# A nanobody against the strand surface of a LytTR domain

The nanobody covered a surface built mostly of β-strands, where aromatic side chains lay among charged and polar ones. This surface belonged to a LytTR family transcriptional regulator DNA-binding domain-containing protein from Eubacteriales, possibly represented here by a single domain. All structures and outcomes below were computed, and none was checked by experiment.

Target sequence: MEKFAVKTKNKVYVVKFKDVVFFEKDLRKIIIHMKTGNIEFYGRFTELKPHLDERFLYCHRSYIINMDEIIVMGDGKIYVSSNDCIFFGRETYRKARKKFLRYLSKKFGKII

Starting nanobody: QVQLQESGGGLVQPGGSLRLSCSASGSTFTPAIMGWYRQALGKQRELVANIIIFGLANYIDSVKGRFTISRDNAKNMVYLQMNSLKPEDTAVYFCNAQIQVGSGAGRVKNYWGQGTQVTVSS

Residues are numbered sequentially along each chain, not by an antibody scheme. Every swap was made in the binder, and each mutant was compared with the running best, initially the starting nanobody.

## CDR2 and the middle of CDR3

The first mutant, I52E in CDR2 with G102N and A105I in CDR3, was predicted to bind far worse and could not be placed reliably. Ile52 had rested on the target's Val72 and Tyr79, Ala105 on its His60 and Phe88, and Gly102 had only grazed its Phe87. A carboxylate probably suited the nonpolar patch poorly, although no swap was isolated.

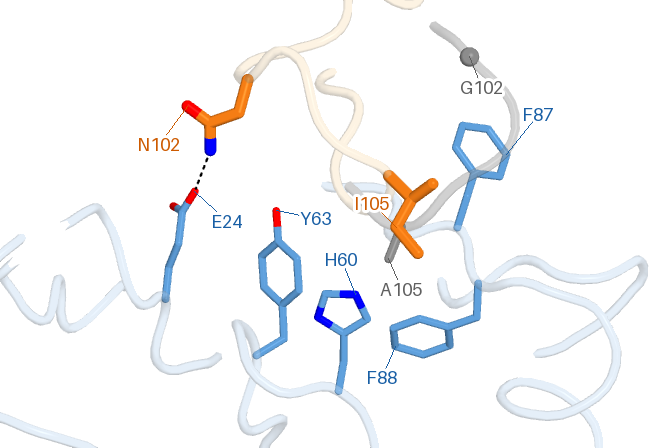
A105I and G102N near target His60, Tyr63, Phe87 and Phe88, with old side chains gray, new ones orange and target residues blue. Each close-up shows one of several predicted models, with close polar atoms joined by dashes; the discussion ignores those that don't recur across predictions.

Combining I53V in CDR2 with G104Y and A105Y in CDR3 gave a large predicted loss. Positions 53 and 104 had been peripheral, whereas a tyrosine at 105 may have crowded the target's His60 and Phe88. With no dependable model of the complex, this remained an inference.

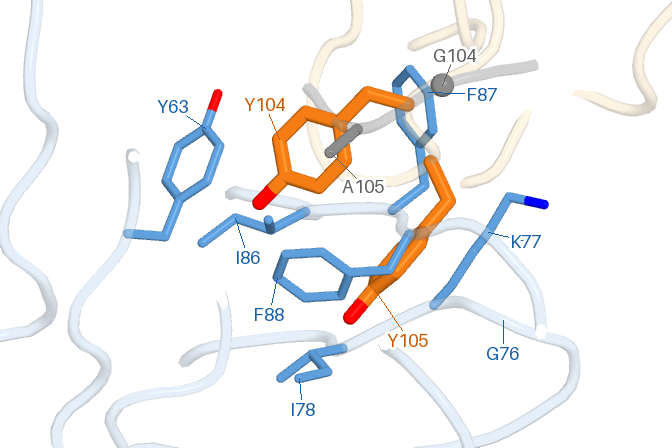
G104Y and A105Y laid onto the earlier pose, near target Tyr63, Phe87 and Phe88.

I33R in CDR1 with F54H in CDR2 was predicted to be very damaging, and the binding geometry became uncertain. Both original side chains had leaned on the target's Tyr79, and Phe54 had also reached its Val72, Gly74 and Asp75. More polar replacements plausibly weakened this hydrophobic cluster.

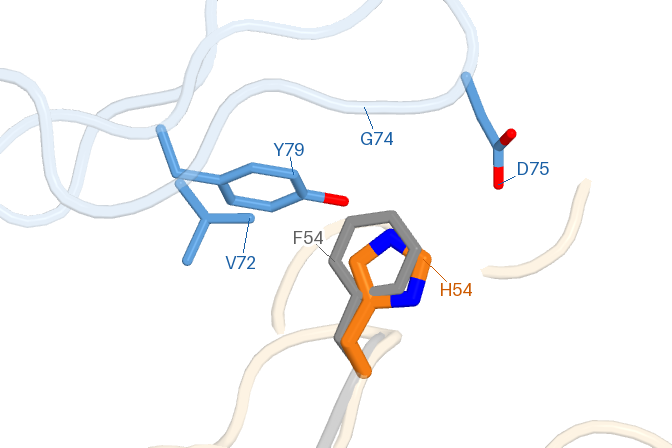
F54H laid onto the earlier pose, beside target Val72, Gly74, Asp75 and Tyr79.

## The patches at target Tyr63 and Tyr79

The mutant carrying I53F in CDR2 and R107L in CDR3 was predicted to bind much more weakly. Leu107 retained arginine's contacts with the target's Phe22 and Tyr63 and added Ile86, but gave up salt bridges to Glu24 and Asp84. Phe53 newly reached the target's Asp75 and Lys77, while the binder's Ala32 and Phe54 stopped resting on Tyr79 and its Tyr37 lost a hydrogen bond to Asn83. The larger ring may have displaced its neighbours, though either swap could have contributed.

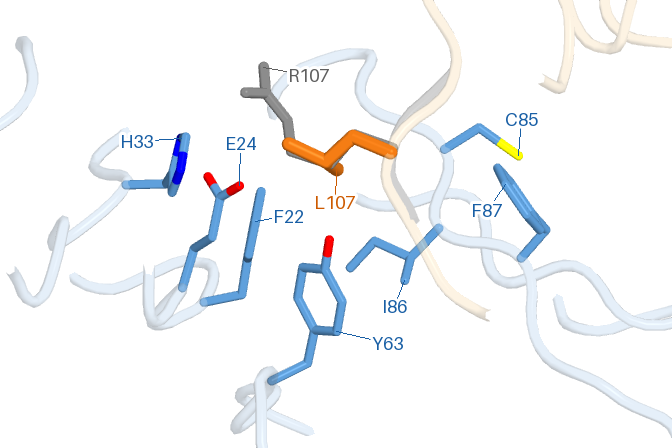
R107L among target Phe22, Glu24, Tyr63 and Ile86.

A large predicted loss followed F54I in CDR2 with G102P in CDR3, for which no trustworthy arrangement emerged. Isoleucine was hydrophobic but lacked the flat ring that had covered the target's Val72 and Tyr79. Proline may also have restricted the loop beside the target's Phe87.

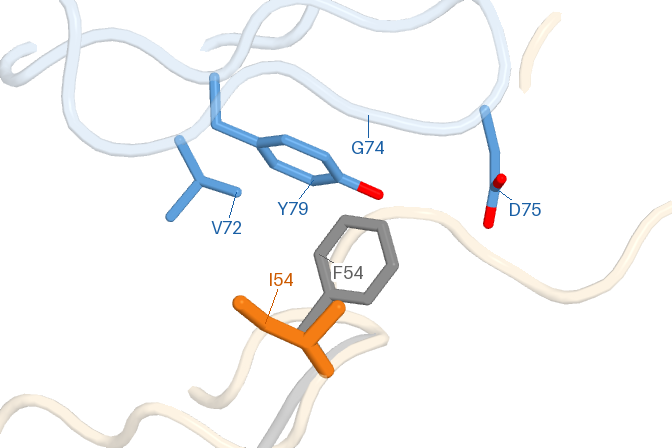
F54I laid onto the earlier pose, near target Val72 and Tyr79.

I52T, F54T and G102S together were predicted to be very harmful. The threonines removed much of the nonpolar surface that CDR2 had presented to the target's Val72 and Tyr79. That seemed a likelier cause than serine at a marginal CDR3 position, but the complex was too uncertain to confirm it.

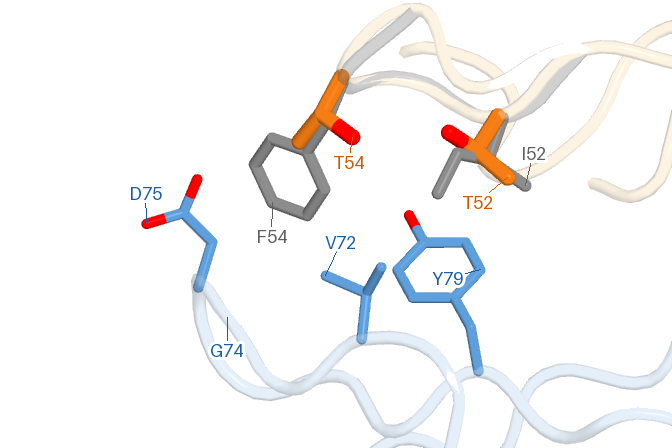
F54T and I52T laid onto the earlier pose, facing target Val72 and Tyr79.

With I52W in CDR2 and Q98T and A105T in CDR3, the nanobody was predicted to bind far worse and had no well-defined placement. Tryptophan may have overfilled the space at the target's Val72 and Tyr79, and threonine was probably too short to keep Gln98's hydrogen bond to the target's Asn83 backbone. Thr105 also added a branch where alanine had met His60 and Phe88.

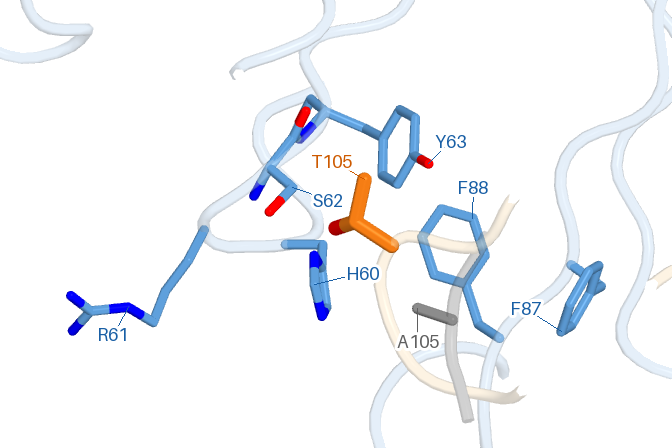
A105T laid onto the earlier pose, near target His60, Tyr63 and Phe88.

## The strand edge at target Cys85 and Phe87

N50G in CDR2 with G106P in CDR3 produced a large predicted loss and no credible complex. Glycine removed the amide that had hydrogen-bonded to the target's Asn83. Gly106 had paired backbone to backbone with the target's Phe87, a pairing that proline, rigid and lacking an amide hydrogen, could have disrupted.

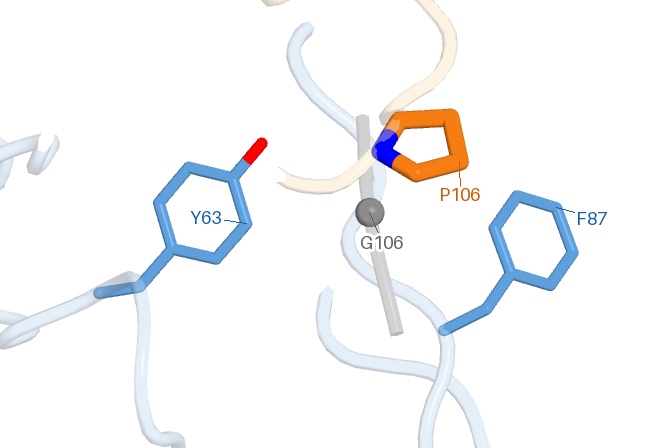
G106P beside target Tyr63 and Phe87.

The CDR3 swaps G106L and V108T were predicted to bind worse. Leu106 preserved the backbone bond to the target's Phe87 and reached its His60 and Tyr63, but the binder's Ala105 left His60 and Phe88. Thr108 touched Phe87 in place of valine's backbone pairing with Cys85, and the binder's Gln100 lost its hydrogen bond to Lys77. The added leucine may have shifted the loop.

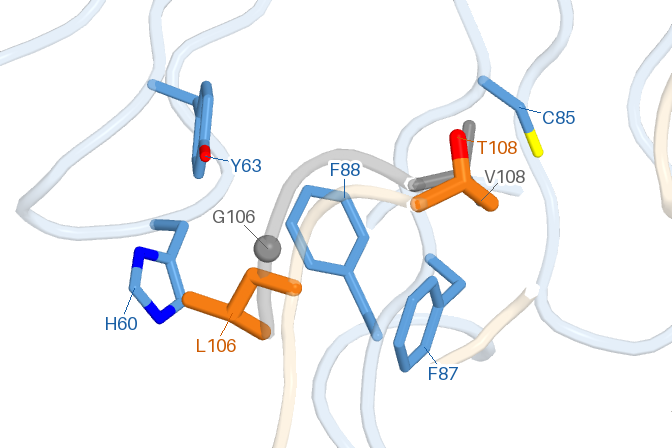
G106L and V108T near target His60, Tyr63, Cys85 and Phe87.

Pairing F54T with V108T was predicted to be very damaging, and left the orientation unresolved. Thr108 resembled the valine that had lain against the target's Cys85, whereas Thr54 again stripped a ring from the Tyr79 patch. The latter was the more plausible culprit. None of the mutants so far had replaced the starting nanobody.

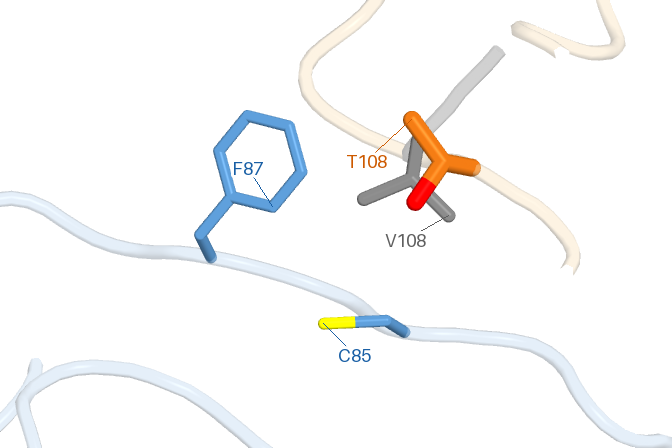
V108T beside target Cys85 and Phe87.

## The margins at target Glu24, Asp75 and Gly89

G104Y with R107I, both in CDR3, was predicted to bind better and became the running best. Ile107 lay against the target's Phe22, Glu24 and Tyr63, without arginine's salt bridges or the backbone hydrogen bond to Tyr63. Tyr104 merely brushed the target's Phe87, and the binder's framework Tyr37 lost its bond to Asn83. These contacts did not explain the gain, but they suggested that the salt bridges were dispensable.

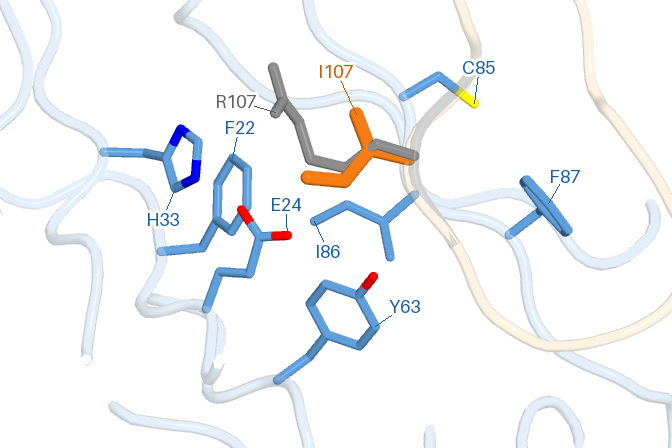
R107I among target Phe22, Glu24 and Tyr63.

Adding F54Y in CDR2 and Q100E and Y104M in CDR3 brought a further predicted gain, and all were carried forward. Tyr54 kept a ring on the target's Val72 and Tyr79 while hydrogen-bonding to Asp75. Glu100 turned a hydrogen bond with the target's Lys77 into a salt bridge, and Met104 paired its backbone with Gly89. The binder's Val101 gained contact with Phe87, although its Ala32 lost a backbone bond to Tyr79. The new polar bonds offered a reasonable explanation, with no single swap separable.

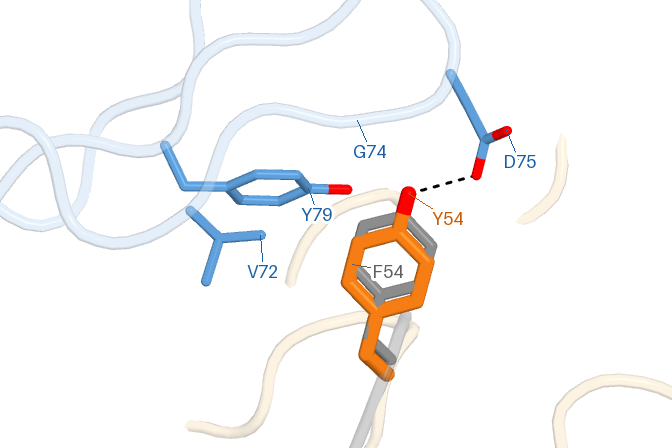
F54Y beside target Val72, Gly74, Asp75 and Tyr79.

## Side chains around target Cys85

A32G in CDR1 with V101L and V108F in CDR3 was predicted to bind much more weakly, and no reliable complex was obtained. Glycine removed the methyl group nestled among the target's Lys77, Tyr79 and Cys85. The other swaps enlarged valines that had met its Phe87 and Cys85, possibly crowding the strand.

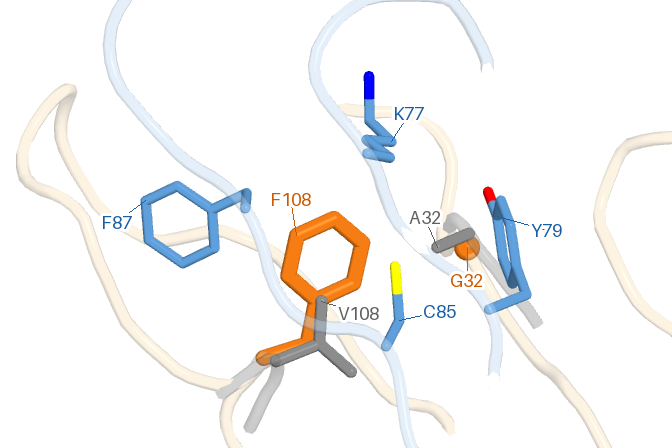
V108F and A32G near target Lys77, Tyr79, Cys85 and Phe87.

The CDR3 pair V101I and V108F also gave a large predicted loss, again without a settled placement. Isoleucine added little bulk beside the target's Phe87, so suspicion fell on Phe108, whose ring might have obstructed backbone pairing with the target's Cys85.

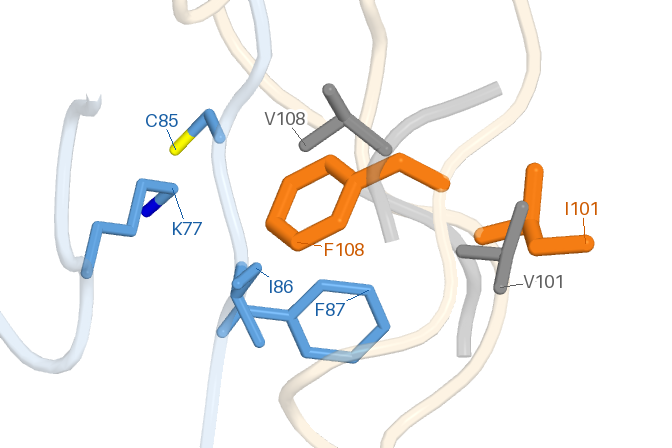
V108F and V101I laid onto the earlier pose, near target Cys85 and Phe87.

A32F in CDR1 with L56Y in CDR2 was predicted to be very harmful. Leu56 had only skimmed the target's Ile71 and Val72, whereas Ala32 had fitted against its Lys77, Tyr79 and Cys85. Phenylalanine was probably too large there, though the model was too uncertain to show it.

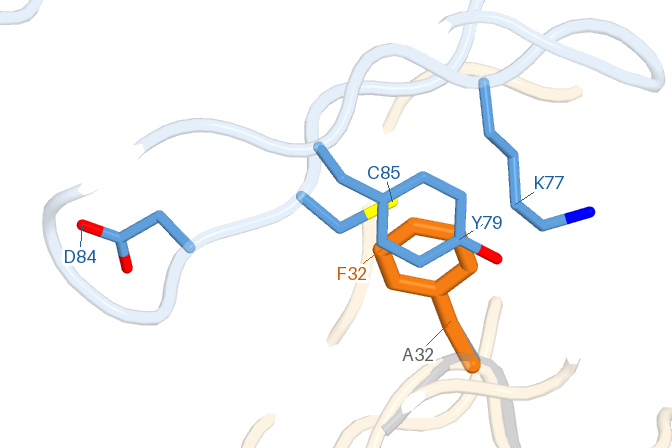
A32F laid onto the earlier pose, among target Lys77, Tyr79 and Cys85.

V101T with V108T in CDR3 was predicted to be advantageous, and both were kept. Thr108 maintained valine's packing and backbone pairing with the target's Cys85 and added a hydrogen bond to that backbone. Thr101 drew back from the target's Phe87, while the binder's Tyr54 gained a bond to the Gly74 backbone. Since V108T had also appeared in predicted losses, its value probably depended on the accompanying residues.

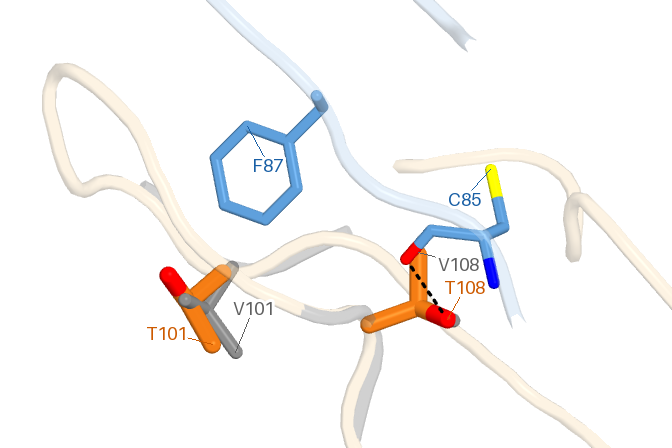
V108T and V101T beside target Cys85 and Phe87.

## The interface as a whole

This last mutant was the overall best, differing from the start by F54Y, Q100E, V101T, G104M, R107I and V108T. It was predicted to bind far better than the starting nanobody, with a confidently modelled interface.

Final nanobody: QVQLQESGGGLVQPGGSLRLSCSASGSTFTPAIMGWYRQALGKQRELVANIIIYGLANYIDSVKGRFTISRDNAKNMVYLQMNSLKPEDTAVYFCNAQIETGSMAGITKNYWGQGTQVTVSS

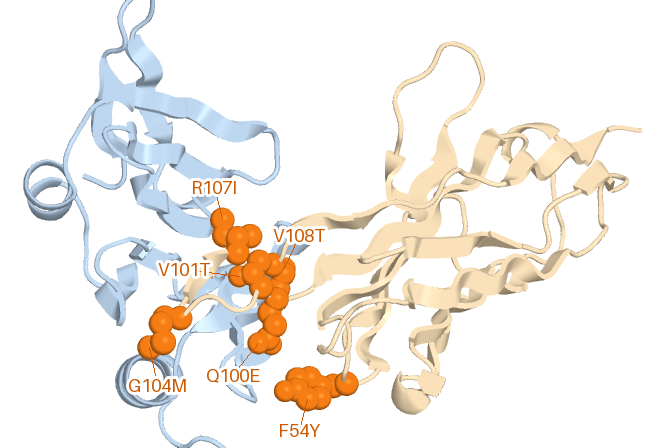
The whole final complex, with the target pale blue, the binder pale orange and side chains that differ from the start as orange spheres.

Because swaps always came in groups, preferences at single positions remained inferences. The predictions favored a hydrophobic cover for the target's Val72 and Tyr79, made from binder Ile33, Ile52 and a six-membered ring at 54, with tyrosine also reaching Asp75. They favored CDR3 backbone bonds from positions 104, 106 and 108 to the target's Gly89, Phe87 and Cys85, with small side chains at 105 and 106 and a compact, branched one at 108.

Around these, the best design placed Ala32 against the target's Cys85, Glu100 against Lys77, Ile107 against Phe22 and Tyr63, and the amides of Asn50 and Gln98 at Asn83. The predictions argued against charge at binder positions 33 and 52, loss of the six-membered ring at 54, proline in CDR3, and added bulk at 32, 52, 105, 106 or 108.